# A minibinder on the strand and hydrophobic face of a transcriptional regulator

The starting design was an 82-residue minibinder, with a short strand and three helices, set against a transcriptional regulator or possibly one domain of it.

Target sequence: MPIIIRLDALLAERKMTARELAQRIDITEANLSILKNGHAKAVRFSTLEAICRELKCQPGDLLGYEQER

Starting binder: SSSDDDDDELFGDALQNEEFQRILAELVDAFREVRRRNAGRSKAAMKRELRRVIARFRERAKDNPQGLQLVRFFDATVDYES

A model of the two together, with the target as the first chain:
């Protein structure tokens, strides 16, 4: 089941740049870029929680479940 | 201090577990459904329903350490919505 990470939409809604988010949660922009491309394999639970904290969102706002047909 | 890797597991590694994937999909759907039903109404009632969802999935995941970490992740974010 494919899980996607919707960072771009949340950043736009909060008017925050990827660089600013990376600074707030103390990770590199390269690591954050991996998340922008939907690659959840390299992300820790604590990083996802920190993203939700800084963007004031819940996991369902950050994570998407793409239906297969 | 350096042996606590169980508490900060990679989310992607947990996705290899089939039950974890099912719990994740169902938690996402349940949170979205509760939030949709309660949009623009009592936030206290919505949060109470979200915590009941959390309790149900915590019981379901009691024998799955990755599932419990997922439930704790969702639980931690209940109060982040503003």
């Amino acid at each position: 089941m494919p899980i996607i990470i919707r960072l771009d939409a949340l950043l736009a809604e909060r008017k925050m740049t990827a660089r600013e988010l990376a600074q707030r949660i103390d990770i590199t922009e390269a690591n954050l870029s991996i998340l922008k491309n939907g690659h959840a394999k390299a992300v820790r639970f604590s990083t996802l929680e920190a993203i939700c904290r800084e963007l004031k969102c819940q996991p369902g706002d950050l994570l998407g479940y793409e239906q297969e047909r | 201090s350096s042996s606590d890797d169980d508490d900060d597991e990679l989310f992607g590694d947990a996705l290899q577990n089939e039950e974890f994937q099912r719990i994740l999909a169902e938690l996402v759907d349940a949170f979205r459904e509760v939030r949709r039903r309660n949009a623009g109404r009592s936030k206290a009632a919505m949060k109470r329903e979200l915590r009941r969802v959390i309790a149900r999935f915590r019981e379901r995941a009691k024998d799955n350490p990755q599932g419990l970490q997922l439930v704790r992740f969702f639980d931690a974010t209940v109060d982040y919505e503003s």

The binder's strand paired with the target's backbone at V43 and F45, while binder F11 lay against target A40, V43, F45, L48 and L63. Helix 1 reached target I3 and Y65 and formed a salt bridge from binder R35 to target D61. Helix 3 laid F73 across the target's F45, L48, E49, C52 and P59, and the tail ran past target Q58.

Nothing was tested at the bench: all structures and binding effects here are computed. Each variant was built on the running best and compared with it.

## The helical contacts and the paired strand

My read on F20->M/Q69->S/T77->Y was a large predicted loss in affinity. Binder F20 and Q69 had rested on target F45, and T77 on target C52, Q58 and P59. The variant had no reliable pose, so I could only suspect that it uncovered F45 or crowded the site around P59.

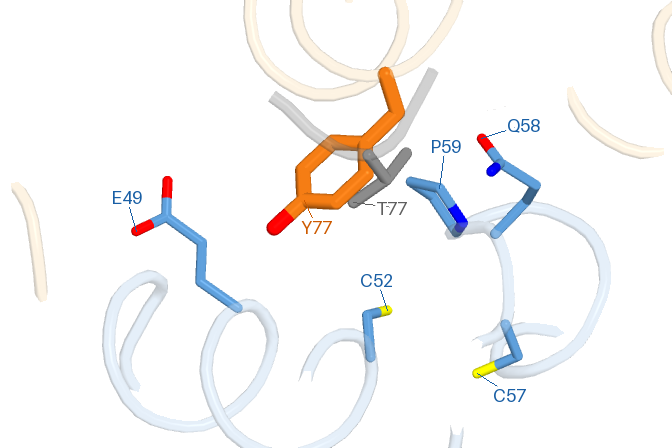
Binder T77->Y beside target C52, Q58 and P59, with the old side chain gray, the new one orange and target residues blue. Only one of the repeated predictions is pictured each time, with dashes for its possible hydrogen bonds; the text counts only contacts that most of the models share.

Under D8->P/E9->F/L50->R, predicted binding was better, and this became the running best. The strand shifted register. Binder P8 took over the backbone bond to target F45, F9 lay along target A42, V43 and R44, and L10 replaced F11 as the residue bonded to target V43. Binder D7 picked up a salt bridge to target R44, while R50, like the leucine before it, only grazed target Q58. The new register may explain the gain, though no single substitution could be credited.

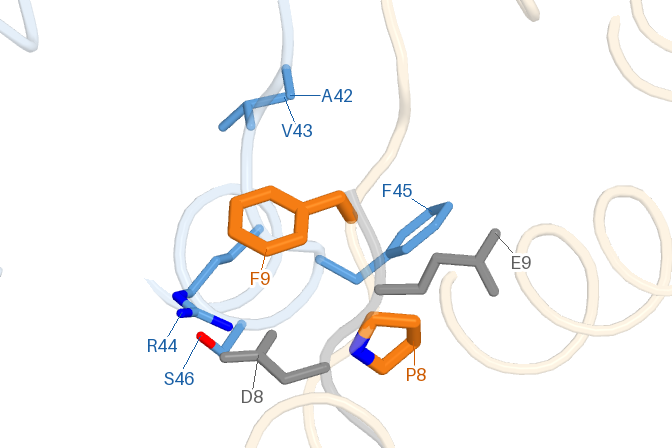
Binder E9->F and D8->P along target A42, V43, R44, F45 and S46.

On a quick pass, F9->E/Q16->F/V78->H seemed to hurt modelled binding. Binder E9 reached the same target residues as phenylalanine, and F16 still touched target M1, but H78 lost the backbone bond to target Q58. Binder D7 also lost hydrogen bonds to target R44 and S46, suggesting looser attachment at both ends.

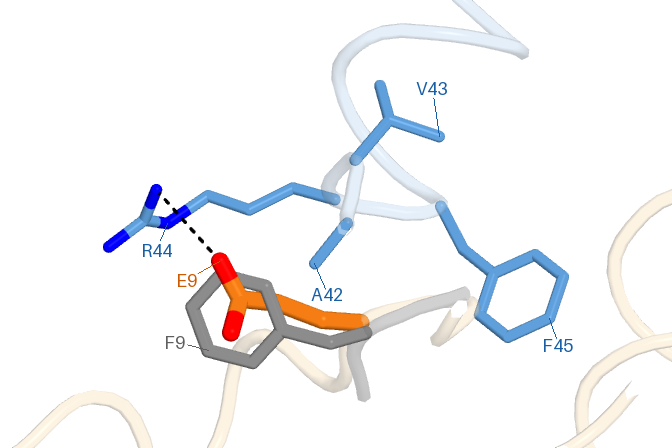
Binder F9->E beside target A42, V43, R44 and F45.

Given L10->A/F74->L, the binder was predicted to bind far less well. Binder L10 had packed against target V43, F45 and L48, a patch that alanine hardly reached, and the backbone bond to V43 passed to binder F11. Binder L74 still met target P59. Both substitutions removed hydrophobic bulk, and either could have been costly.

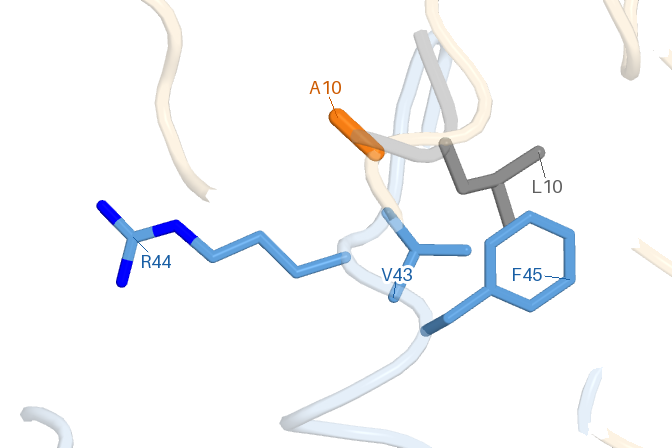
Binder L10->A near target V43, R44 and F45, with the old binder laid onto the new pose.

## The rim and the surface around target P59

For Q16->K/A25->L/S82->Q, I read no real difference in predicted affinity, and the running best stayed. Binder K16 let go of target M1, L25 kept the contact with target Y65, and Q82 only brushed target K56, where serine had packed. Binder T77 and Y80 lost their backbone bonds to target Q58, while R35 gained a hydrogen bond there. These peripheral contacts appeared to tolerate some exchange.

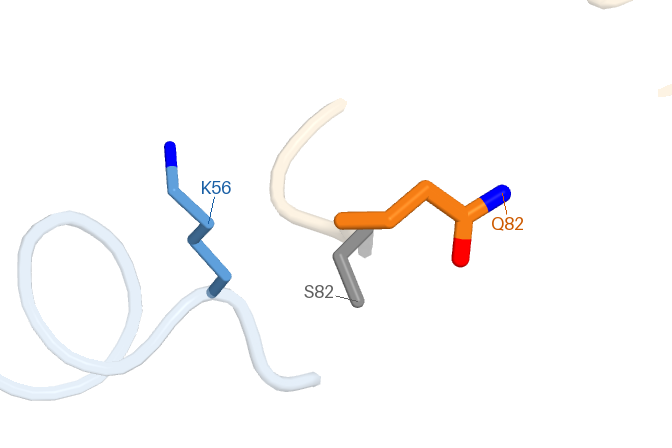
Binder S82->Q beside target K56.

With R32->K/L70->W/F74->W, computed binding was essentially unaffected, and the substitutions were not kept. Binder W70 reached target F45 and L63, more than leucine had managed, and W74 stayed on target P59. Binder K32 gave up faint contacts with target G60 and Y65. There was evidently room for the larger rings, but no net reward in this combination.

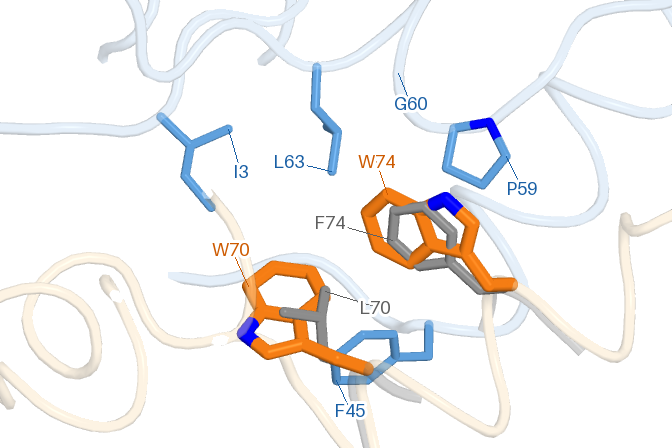
Binder F74->W and L70->W among target I3, F45, P59, G60 and L63.

Q16->N/F74->L/E81->Q looked very damaging to predicted binding. Binder N16 left target M1, L74 remained on target P59, and Q81 gained a backbone bond to target C57. Losing the M1 contact had been tolerated before, whereas leucine at 74 had now appeared in two very poor variants. I suspected that proline's ring preferred an aromatic partner, although neither variant isolated that substitution.

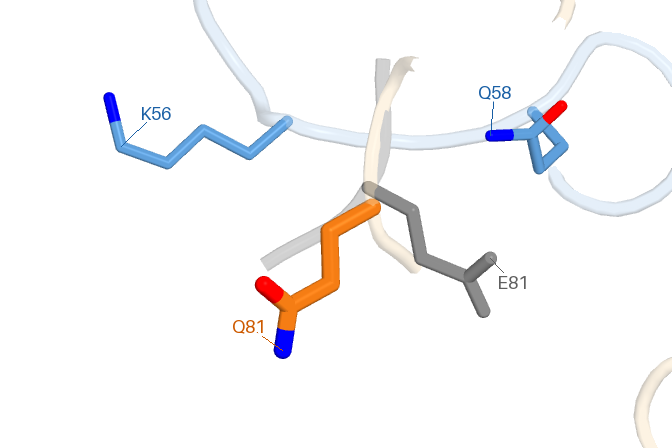
Binder E81->Q near target K56 and Q58.

## The strand's hydrophobic seat and the tail

A binder carrying L10->F/Q16->R was expected to bind about as well as the running best, which was retained. Binder F10 kept leucine's contacts and extended to target I3 and L63, while R16 left target M1. Binder D7 lost its salt bridge to target R44, so the extra packing may have been offset elsewhere.

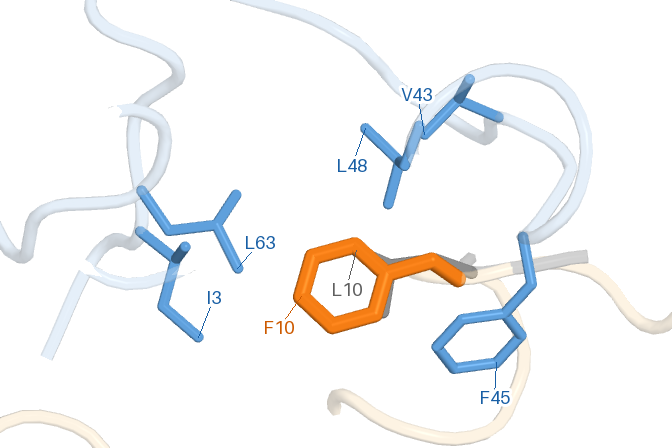
Binder L10->F against target I3, V43, F45, L48 and L63.

Q16->E/F31->Y/Y80->Q came out as a probable loss in predicted affinity. Binder E16 left target M1, and Y31 settled on target Q58. Binder Y80 had covered target C52 and R53 and made a backbone bond to target Q58, but glutamine kept only the R53 contact. Binder P8 also came away from target F45, so either the tail or the strand could have been responsible.

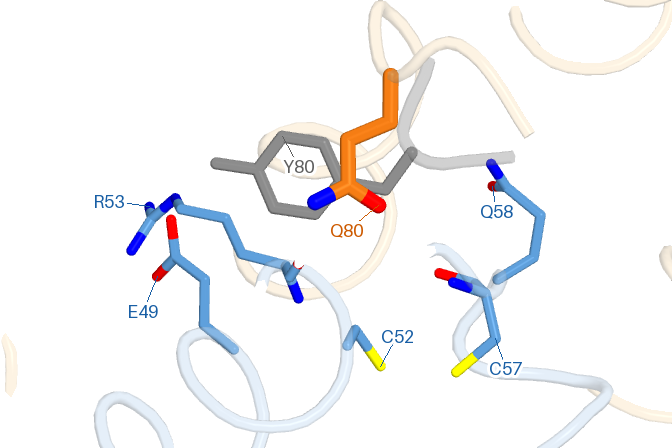
Binder Y80->Q near target C52, R53 and Q58.

Under L10->I/E81->M, modelled binding was much worse. Binder I10 kept leucine's contacts, and M81 packed on target C57 and Q58, where glutamate had been only loosely engaged. Binder T77 and Y80 lost their bonds to target Q58, but that had happened earlier without a net penalty. The contacts did not explain so large a drop.

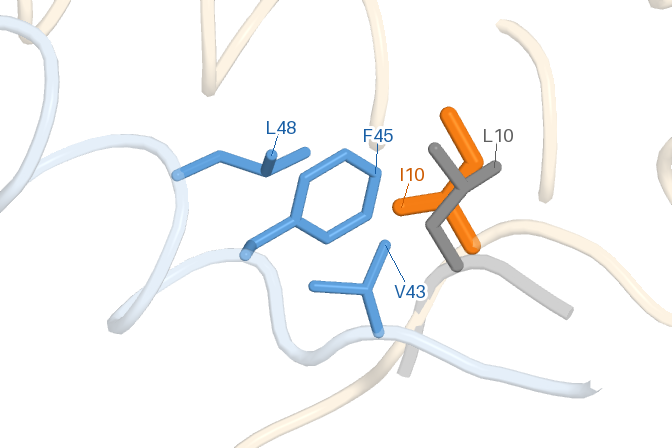
Binder L10->I against target V43, F45 and L48.

## The target's L63–Y65 strand and neighboring patches

At first look, D6->R/L24->F/F74->W seemed to help predicted binding, and it became the running best. Binder residue 6 had no lasting target contact before or after. Binder F24 kept target L63 and traded target I3 for Y65, a natural partner for an aromatic ring, while W74 stayed on target P59. Tryptophan at 74 had already appeared in a neutral variant, so I leaned toward F24 as the cause, without proof.

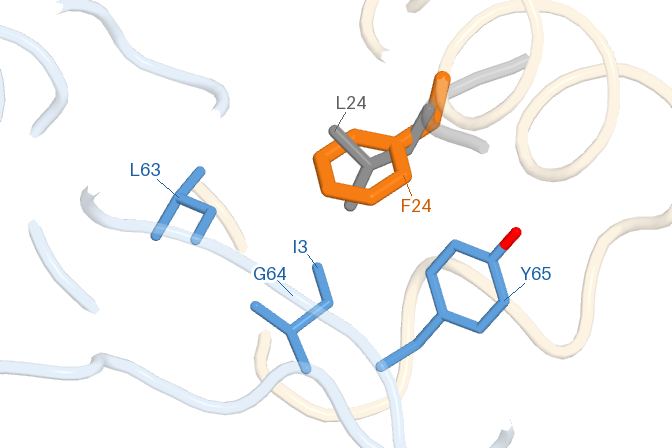
Binder L24->F beside target I3, L63, G64 and Y65.

With F11->M/Q21->V/E81->R, the binder would likely bind far worse, according to the prediction. Binder M11 still touched target A42, V21 still touched target M1, and R81 stayed loosely near target K56. The contacts offered little explanation, though replacing an acid with arginine beside a lysine might have been electrostatically unfavorable.

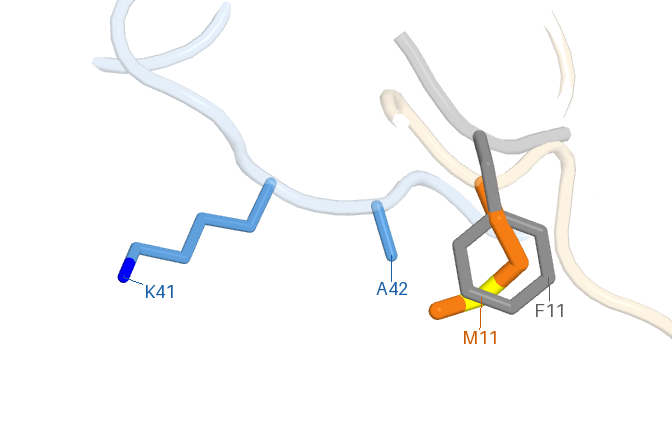
Binder F11->M near target K41 and A42.

I read A14->M/F73->W/T77->N as a large loss in computed affinity. Binder M14 gained target F45, but W73 gave up target E49 and C52 while reaching target L63. Binder N77 lost target C52 and the backbone bond to target Q58, and Y80 came off target C52 and R53. The bigger ring and more polar neighbor may have spoiled the fit around the cysteine.

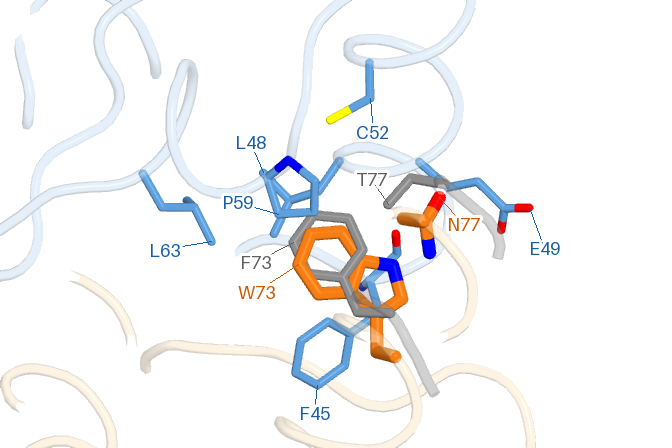
Binder F73->W and T77->N among target F45, L48, E49, C52, P59 and L63.

Under F9->H/F24->W, predicted binding fell sharply. Binder H9 retained phenylalanine's neighbors, and W24 added target P59 to L63 and Y65. Yet binder D7 lost hydrogen bonds to target R44 and S46, and T77 lost its bond to target Q58, just as in the variant carrying F9->E. A polar residue at 9 may have unsettled the strand, though the bulk of W24 was another candidate.

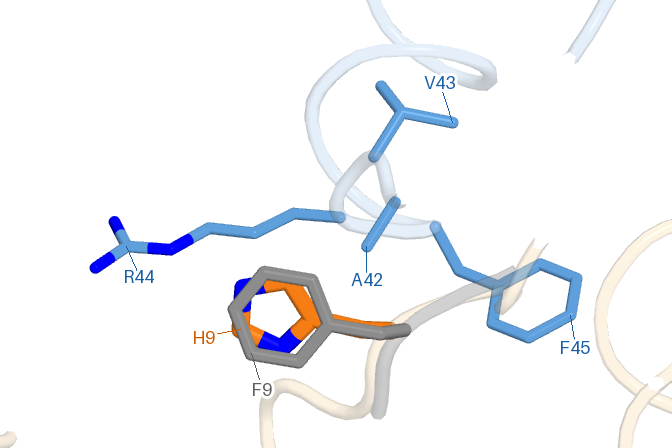
Binder F9->H along target A42, V43, R44 and F45.

A25->I/V28->L appeared to help modelled binding and was carried forward as the running best. Binder I25 put a larger side chain on target Y65, and L28 joined it there, where valine had only skimmed target G60. Binder F24 also gained target G64. I inferred that the pair enclosed the tyrosine more fully, but could not separate their contributions.

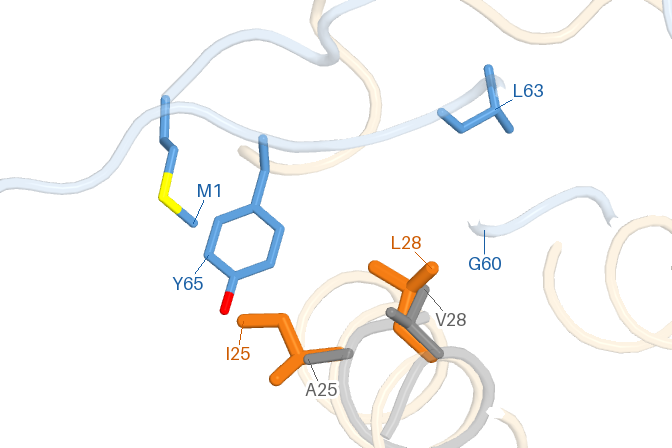
Binder V28->L and A25->I near target M1, G60, L63 and Y65.

Given F24->Q/R50->T/V78->Y, the binder was expected to bind much more weakly. Binder F24 had spanned target I3, L63, G64 and Y65, while R50 and V78 had both met target Q58. No dependable pose emerged. A polar amide in that hydrophobic patch was my main suspect, with no new contacts to check it against.

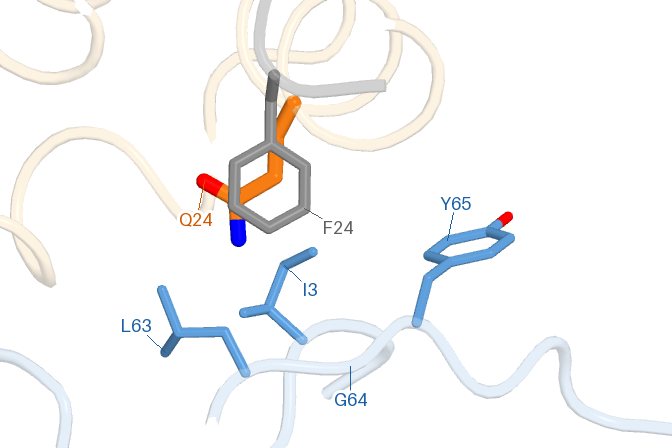
Binder F24->Q with target I3, L63, G64 and Y65.

## The charged contacts and their neighbors

My reading of L15->R/F24->M/R35->W was a steep drop in predicted affinity. Binder R15 abandoned leucine's contacts with target M1, I3 and Y65, and M24 held only target I3. Binder W35 could not replace the salt bridge to target D61. Hydrophobic cover and a charge pair disappeared together, and both losses plausibly mattered.

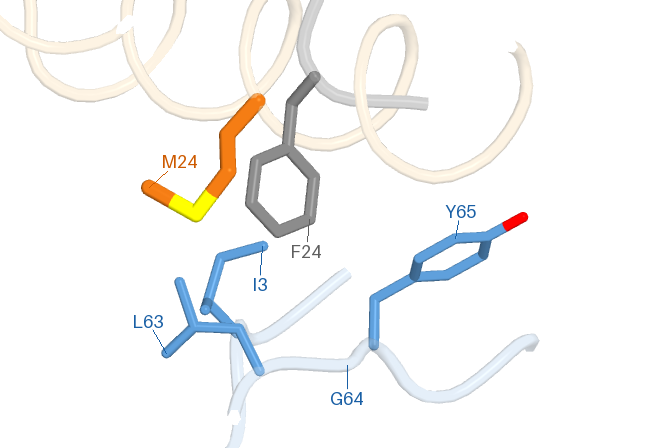
Binder F24->M near target I3, L63, G64 and Y65.

With D7->E/W74->F, computed binding was worse. Binder E7 kept the hydrogen bonds to target S46 but lost the salt bridge and backbone bond to target R44. Binder F74 still sat on target P59. Glutamate carries the same charge as aspartate, so its extra length may have upset the geometry, although the smaller ring at 74 could also have contributed.

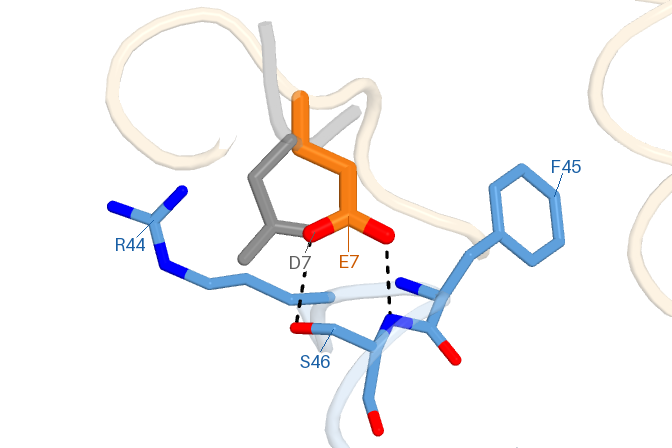
Binder D7->E beside target R44, F45 and S46.

D7->E/R35->K seemed, on a quick pass, to weaken predicted binding. Binder K35 preserved the salt bridge to target D61, whereas E7 lost target R44 altogether and kept only a hydrogen bond to target S46. Both variants with glutamate at 7 had thus lost the R44 salt bridge and fared worse, pointing toward aspartate as the better fit.

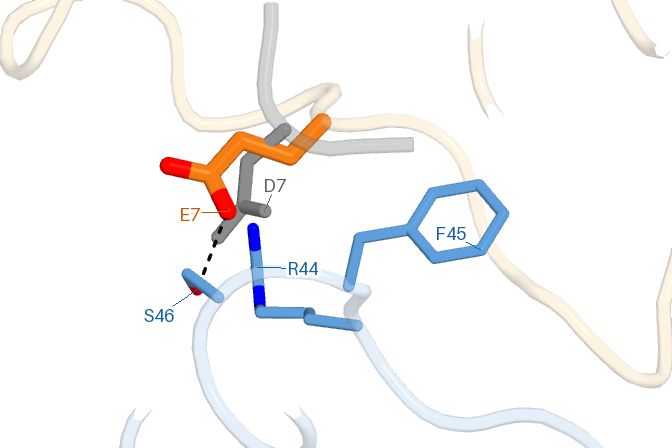
Binder D7->E with target R44, F45 and S46.

## The complex as a whole

The overall best design carried D6->R/D8->P/E9->F/L24->F/A25->I/V28->L/L50->R/F74->W. It was predicted to bind far better than the start, with a confidently modelled interface.

Final binder: SSSDDRDPFLFGDALQNEEFQRIFIELLDAFREVRRRNAGRSKAAMKRERRRVIARFRERAKDNPQGLQLVRFWDATVDYES

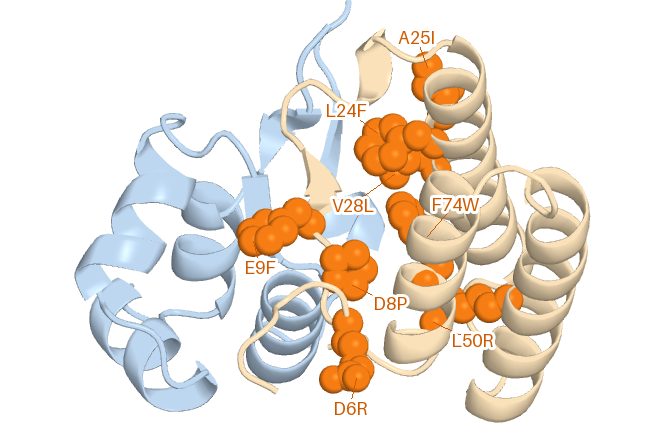
The whole final complex, with the target pale blue, the binder pale orange and side chains that differ from the start shown as orange spheres.

## What this target wants

The predictions favored a binder strand paired with the target's backbone at V43 and F45. In the favored register, the binder had aspartate at 7 against target R44 and S46, proline at 8, and phenylalanine at 9 along target A42 to R44. Binder position 10 suited leucine, with phenylalanine tolerated, on the patch around target F45 and L48.

Around target I3, L63 and Y65, they favored hydrophobic cover: binder L15, F24, and substantial aliphatic side chains at 25 and 28. A positive charge at binder 35 complemented target D61. Across the target's C52 and P59, the preferred arrangement was binder F73, an aromatic ring at 74, T77 and Y80.

Substitutions to avoid, as far as these combined variants could show, were glutamate at binder 7, polar residues at 9, alanine or isoleucine at 10, and leucine at 74. Replacing binder F24 or E81, or changing F73 and T77 together, also accompanied large predicted losses. Extra contacts alone were a poor guide, and the predictions most favored added bulk around target Y65 with the strand pairing left intact.